Q: The target is an endosialidase from Eubacteriales: MSIMYRRIKMSVINDLINIESDSLDFGNYELATKTKKDGIEYKGDIYKIKTFNEITKLEKNGMFVYESVPGTTVHGFRSSEEDVSFIVEGTETSSITLELEPETDYKIHIDDIYVGKNKTNLGGKLSISVDLEPGREVKVDVRKAFD

The starting binder is a nanobody, numbered sequentially along its chain: QVQLQESGGGLVQPGSSLRLSCAASGFTFSNRGLHWVRQAPGKGPEWVSIIISSGDLINYATSVKGRFSISRDNPSKTLYLQMNSLRPEDSAVYYCARGSVAPQGDPDGFRAFKYRGQGTQVTVSS

Here is the predicted structure of the unmutated complex.
């Protein structure tokens, strides 16, 4: 199991959430049962992760910020007022929902390919479909559109 | 190699129904979400619907919601689109497709769909 850390940097997050200097890594879609970790402090905010093969969900200060169905693993999760970016892995096509500004247009790039612009709902939710396969990392960039 | 083949299009009168089929091969069908996308003459591609691998998530473009129904049969590797109450504005070439997408987002949506078939023509006569 000692090699797990080398593989985990390329795959799932066995501690469910790792804090990096400017980003978060989270999620373990290999788990058979829902597993949670809360009380994680990062840059003045409190995070909670819930993850397994059917879902990965990250909350910040009690507010949902990322959800995938089925479960995923996320690396390099960064968010600002205008942008969210991350690298995601999973086993199959996954629905990813982000919490953003309400009723706001966002441009989405996947592996640097423009895949569309979508408007968030009244609750600030934006959902995208990401075509995932085992062993492959997919880069996702979501940027507020000003036009 | 990935192959998608659409069929079931035709010329019909307004109010009619059609069922489109998409036969898939060359990939693990049961773990891929699939889409219908259509393109009318002189317009960009329009995303129509998605169904994920398990069938648990289904969504539609507002223009077809309540009239169209997407489904899949994983053992036969076939995707379907049941189109009811057809209107002249539904006339288009319909493609089944695989890829990543922001649904309801973009007239250039074909760039997001690396894999799609040749399409099947649906014409609703006025």
């Amino acid at each position: 199991m000692s090699i797990m850390y080398r593989r985990i940097k390329m795959s799932v997050i066995n501690d469910l959430i790792n804090i990096e200097s400017d980003s978060l890594d989270f999620g373990n879609y290999e788990l058979a049962t829902k597993t949670k970790k809360d009380g994680i402090e990062y840059k003045g905010d409190i995070y909670k992760i819930k993850t397994f093969n059917e879902i990965t969900k990250l909350e910040k200060n009690g507010m949902f910020v990322y959800e995938s169905v089925p479960g995923t693993t996320v690396h390099g999760f960064r968010s600002s007022e205008e942008d969210v970016s991350f690298i995601v892995e999973g086993t199959e096509t996954s629905s990813i929902t982000l919490e953003l500004e309400p009723e706001t247009d966002y441009k989405i790039h996947i592996d640097d390919i423009y895949v569309g612009k979508n408007k968030t709902n009244l609750g600030g939710k934006l959902s995208i479909s990401v075509d995932l396969e085992p062993g492959r990392e997919v880069k996702v960039d979501v940027r507020k559109a000003f036009d | 190699q990935v192959q998608l083949q659409e069929s079931g299009g035709g010329l019909v009168q307004p109010g009619s129904s059609l069922r489109l089929s998409c036969a898939a091969s060359g990939f693990t069908f049961s773990n891929r979400g699939l889409h219908w996308v259509r393109q009318a003459p002189g317009k960009g591609p329009e995303w129509v619907s998605i169904i994920i691998s398990s069938g648990d998530l289904i969504n539609y473009a507002t223009s077809v919601k309540g009239r169209f129904s997407i489904s899949r049969d994983n053992p036969s590797k076939t995707l379907y689109l049941q189109m009811n109450s057809l209107r002249p504005e539904d006339s288009a070439v319909y493609y089944c497709a695989r890829g990543s997408v922001a649904p309801q987002g973009d007239p250039d949506g074909f760039r997001a769909f690396k894999y799609r078939g040749q399409g099947t023509q649906v014409t609703v006569s006025s």

A: All structures and outcomes discussed here are computed predictions, plausible but not verified by measurement.

Q: Does the binder swap Pro103Leu favour or disfavour binding?

A: It is predicted to favour binding greatly. The starting binder has no reliable placement on the target, whereas Leu103, in CDR3, forms a backbone-to-backbone hydrogen bond with target Ser127 and rests against Ser127, Ile128 and Ser129. Proline lacks an amide hydrogen and restricts the backbone, so replacing it probably lets the loop pair with this strand. This mutant becomes the parent sequence.

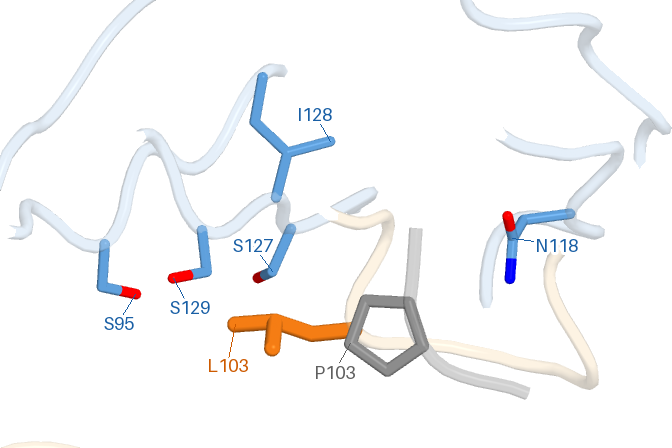
Pro103Leu, with the old side chain in gray, the new one in orange, and target Ser95, Asn118, Ser127, Ile128 and Ser129 in blue. Dashes in these pictures mark polar contacts in a single prediction; the text follows the consensus of the predictions, so the two can differ.

Q: A colleague asks whether Val101Gln binds more poorly than the parent sequence or more strongly. Which is it?

A: Far more poorly, by prediction. Binder Val101 pairs its backbone with that of target Ser129, but with glutamine the binder cannot be placed confidently. A backbone bond alone does not explain a side-chain preference, though valine's tendency to form strands may help.

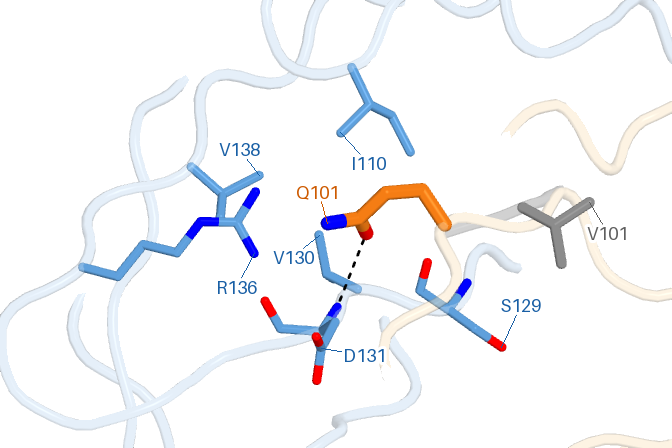
Val101Gln near target Ile110, Ser129, Val130 and Asp131.

Q: Is Ile52Phe + Asp106Ser predicted to improve on the parent sequence?

A: Yes, by a wide margin. In the binder's CDR2, Ile52 touches only target Thr93, while the broader phenylalanine ring covers Thr93, Ser94, Ser95 and Ser129. Binder Asp106 has no lasting contact, but Ser106 pairs its backbone with that of target Lys117.

Binder Arg32 and Ser53 also gain contacts with target Glu92. The hydrogen bond to target Asn118 passes from binder Gln104 to Leu103, while Gln104 loses target Ser127 and Leu103 loses Ser129. This mutant alone cannot apportion the credit, and both swaps enter the parent sequence.

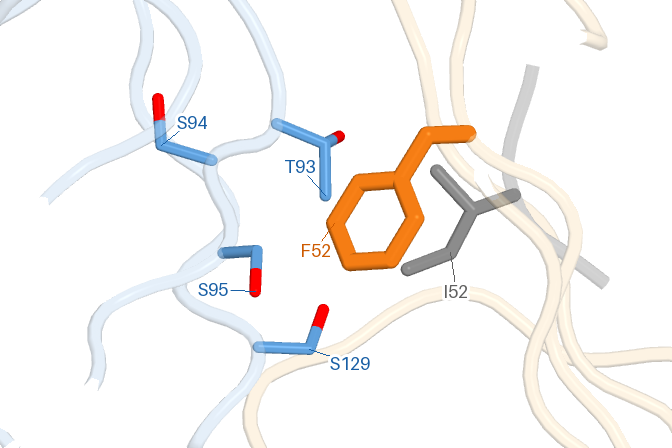
Ile52Phe with target Thr93, Ser94, Ser95 and Ser129.

Q: Comment on whether Leu103Ile favours or disfavours binding.

A: It favours predicted binding. Binder Ile103 keeps leucine's backbone hydrogen bonds to target Asn118 and Ser127, and extends its packing from Ser127 and Ile128 to Ser129. Isoleucine branches close to the backbone, which probably suits an extended segment lying along a strand. The swap is carried forward.

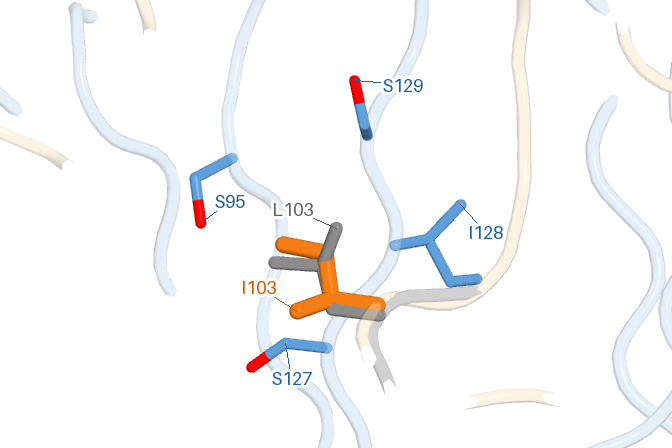
Leu103Ile beside target Ser95, Ser127, Ile128 and Ser129.

Q: My colleague wonders how Arg32Gln compares with the parent sequence. Is it weaker or stronger?

A: Its modelled binding is much weaker. Arg32, in the binder's CDR1, forms a salt bridge with target Asp131, hydrogen bonds to the backbones of Thr91 and Leu132, and lies against Glu92. With glutamine, no convincing complex emerges. A shorter, neutral side chain presumably cannot tie these two acidic loops together.

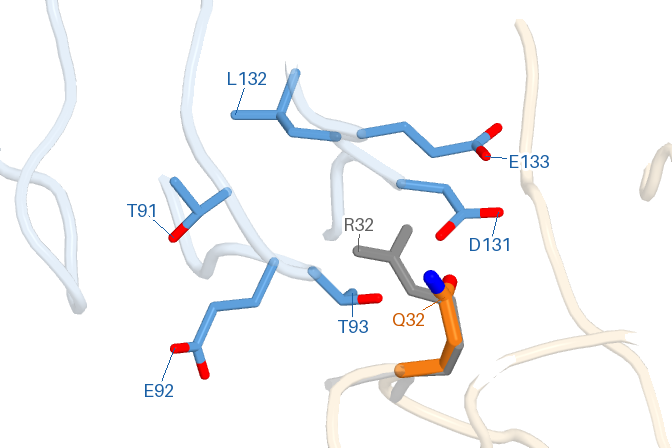
Arg32Gln laid onto the parent's pose, with target Thr91, Glu92, Asp131 and Leu132.

Q: Is Ala102Ser expected to be an improvement?

A: No, it is a large predicted step backward. Binder Ala102 sits against target Asn118, whereas serine hydrogen bonds to Ser129, including backbone to backbone. Binder Val101 gains packing with target Ile110, and Ile103 with target Ile108 and Gly116, but binder Arg32 loses its hold on Thr91, Glu92 and Asp131. The new bonds seem to shift the binder at the expense of that anchor.

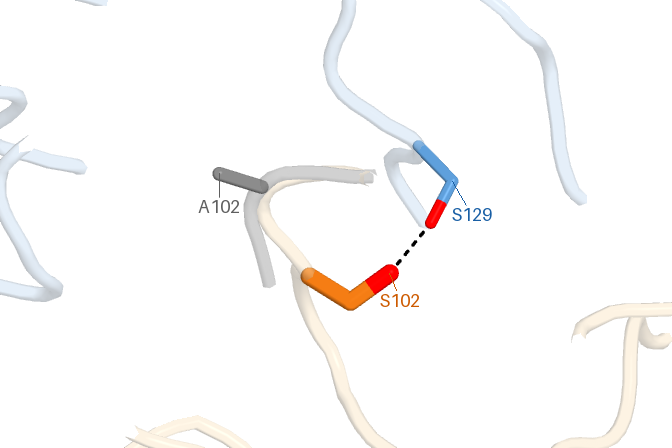
Ala102Ser with target Ser129, the old binder laid onto the new pose.

Q: Does Gln104Gly favour or disfavour binding?

A: It is predicted to do neither. Both glutamine and glycine at this binder position only graze target Asn118, suggesting that the side chain contributes little. The parent sequence keeps Gln104.

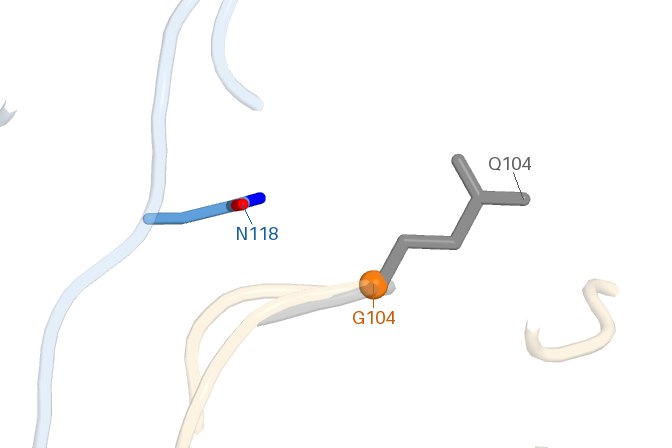
Gln104Gly next to target Asn118.

Q: Is it true, as my colleague thinks, that Ser106Gln binds more poorly than the parent sequence?

A: No, computed binding is comparable. Binder Gln106 retains serine's backbone bond with target Lys117 and adds packing against it, to no clear benefit. Either residue can supply that backbone bond, which may explain the tolerance. Ser106 stays.

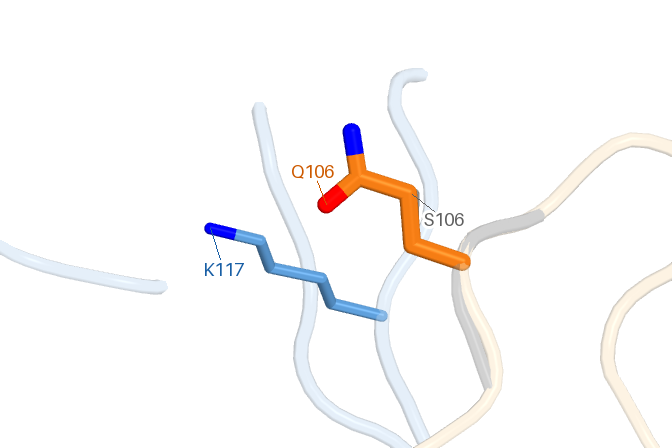
Ser106Gln next to target Lys117.

Q: Would Phe52Thr be an improvement on the parent sequence?

A: No, the prediction is a major setback. The binder's ring spans target Thr93, Ser94, Ser95 and Ser129, while threonine makes no persistent contact, probably because it is too short. Binder Arg32 and Ser53 also lose target Glu92, and Ala102 loses Asn118. A new salt bridge from binder Lys114 to target Glu133 does not make up the difference.

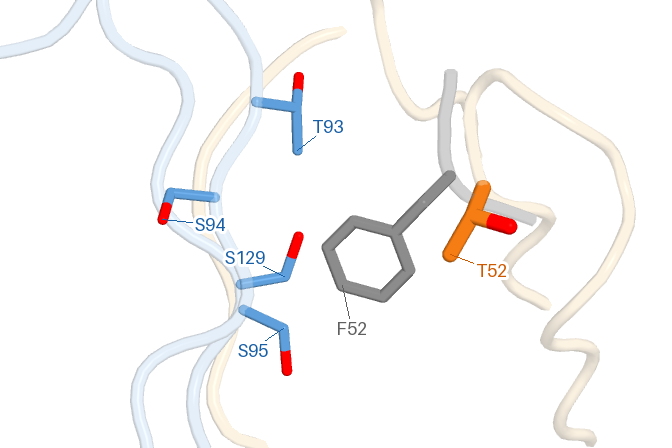
Phe52Thr with target Thr93, Ser94, Ser95 and Ser129.

Q: Comment on whether Gly105His favours or disfavours binding.

A: It disfavours modelled binding. Binder Gly105 only brushes target Lys117 and Asn118, and histidine packs against and hydrogen bonds to both. However, the backbone pairings of binder Ser106 with target Lys117 and binder Asp108 with target Val115 disappear, as does Ala102's contact with Asn118. Glycine may allow a bend that keeps the rest of CDR3 aligned.

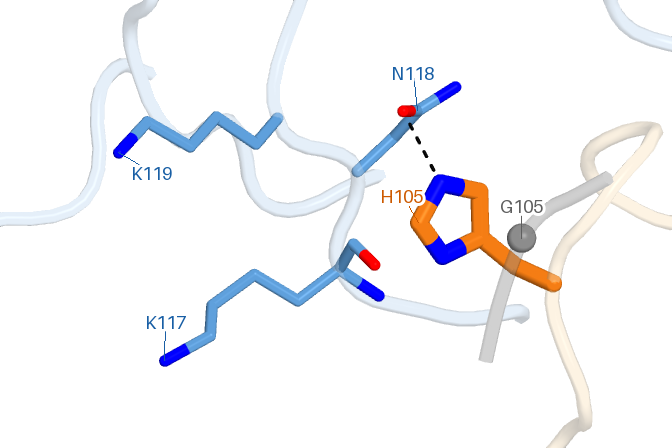
Gly105His beside target Lys117, Asn118 and Lys119.

Q: What should I tell a colleague asking whether Phe52Arg + Ser100Val binds better or worse than the parent sequence?

A: That it is expected to bind far worse. The mutant has no dependable bound arrangement. It trades the binder's Phe52 ring for a flexible, charged chain, and removes the hydroxyl of Ser100, a residue that touches target Ile110 and hydrogen bonds to the backbone of Asp131. Either change could be responsible, or both.

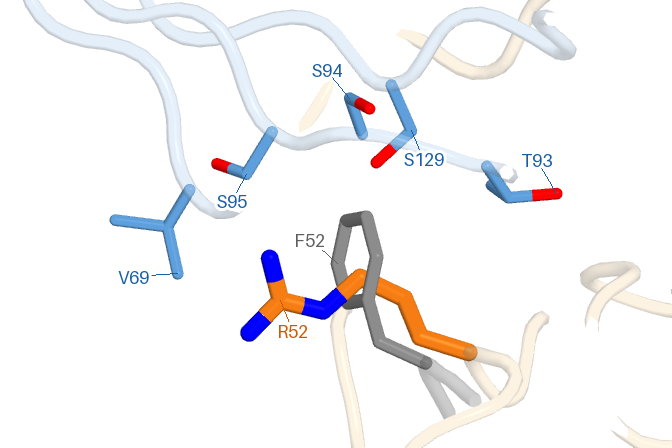
Phe52Arg with target Val69, Thr93, Ser94, Ser95 and Ser129.

Q: Is Ala102Leu + Ile103Leu predicted to be an improvement?

A: No, it falls far behind. Where binder Ala102 touches only target Asn118, leucine also reaches Ile108, Gly116, Lys117 and Leu126. Binder Leu103 keeps isoleucine's contacts along target Ser127 to Ser129 but lacks its hydrogen bond to Asn118. Leucine already trails isoleucine at 103, and the larger drop here suggests that Leu102 adds a cost. Its bulk may strain the loop, though the contacts do not establish that.

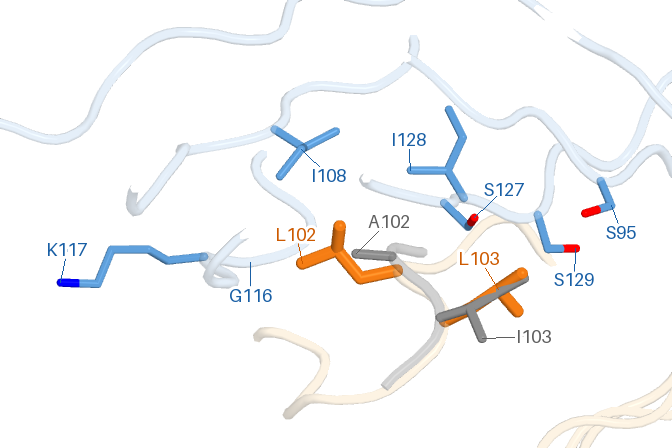
Ala102Leu + Ile103Leu among target Ile108, Gly116, Lys117, Ser127, Ile128 and Ser129.

Q: Does Arg32Tyr favour or disfavour binding?

A: It strongly disfavours predicted binding, leaving the binder's placement uncertain. Tyrosine is large and can hydrogen bond, but it cannot reproduce arginine's salt bridge to target Asp131, and is unlikely to engage the backbones of both Thr91 and Leu132. Together with the glutamine mutant, this points to a need for arginine's charge and multiple hydrogen-bond donors.

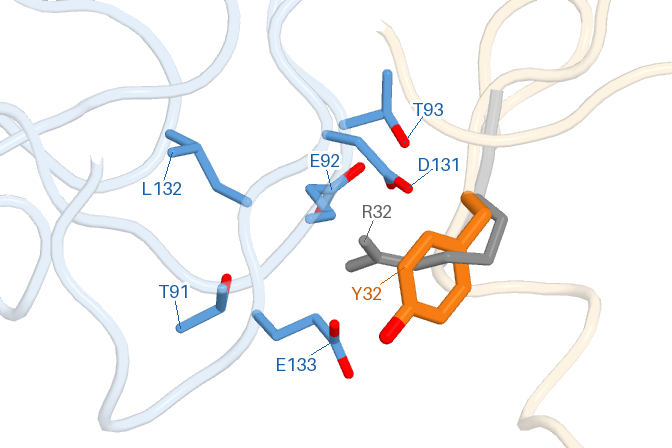
Arg32Tyr laid onto the parent's pose, with target Thr91, Glu92, Asp131 and Leu132.

Q: My colleague also asks about Gly99His. Does it bind more or less strongly than the parent sequence?

A: Much less strongly, according to the prediction. Binder Gly99 makes only glancing contact with target Ser129 and Asp131, yet histidine leaves no well-defined complex. Those faint contacts do not explain the drop. There may be no room for a ring, or the loop may need glycine's flexibility.

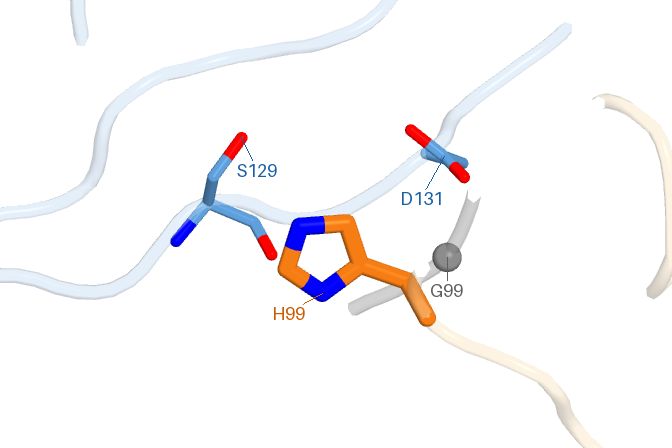
Gly99His near target Ser129 and Asp131.

Q: Is Ser106Asp predicted to improve on the parent sequence?

A: No, the two are roughly equal, so Ser106 stays. Binder Asp106 keeps the backbone bond with target Lys117 and adds packing there. Since restoring the original aspartate makes little difference, Ile52Phe probably supplies most of the gain from Ile52Phe + Asp106Ser.

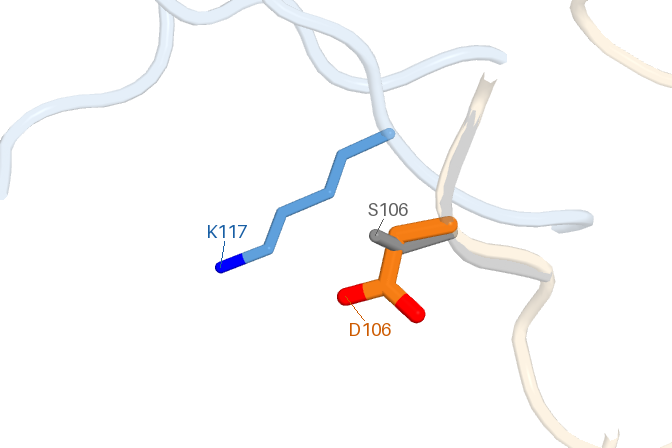
Ser106Asp next to target Lys117.

Q: Which sequence ranks best overall?

A: The mutant carrying Ile52Phe + Pro103Ile + Asp106Ser, which has a confidently predicted interface and ranks far above the start: QVQLQESGGGLVQPGSSLRLSCAASGFTFSNRGLHWVRQAPGKGPEWVSIIFSSGDLINYATSVKGRFSISRDNPSKTLYLQMNSLRPEDSAVYYCARGSVAIQGSPDGFRAFKYRGQGTQVTVSS

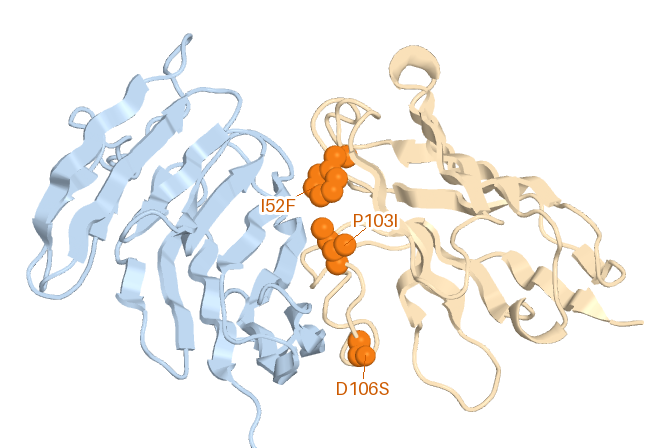
The whole final complex, with the target pale blue, the binder pale orange, and the side chains changed by Ile52Phe + Pro103Ile + Asp106Ser as orange spheres.

Q: What does this target want from a binder?

A: The predictions favour a CDR3 that pairs its backbone with two target strands: binder Val101 and Ile103 with target Ser129 and Ser127, and binder Ser106 and Asp108 with target Lys117 and Val115. Among the residues tried, beta-branched hydrophobics do best at binder positions 101 and 103, alanine at 102, and glycine at 99 and 105. Positions 104 and 106 are more tolerant.

Outside CDR3, they favour arginine at binder position 32 for the acidic loops around target Glu92 and Asp131, and phenylalanine at 52 to cover target Thr93 to Ser95 and Ser129.

They argue against proline at 103, glutamine at 101, neutral replacements at 32 and a small polar residue at 52. They also discourage seeking extra contacts at 102 or 105, where each swap that adds some loses others and lowers predicted binding.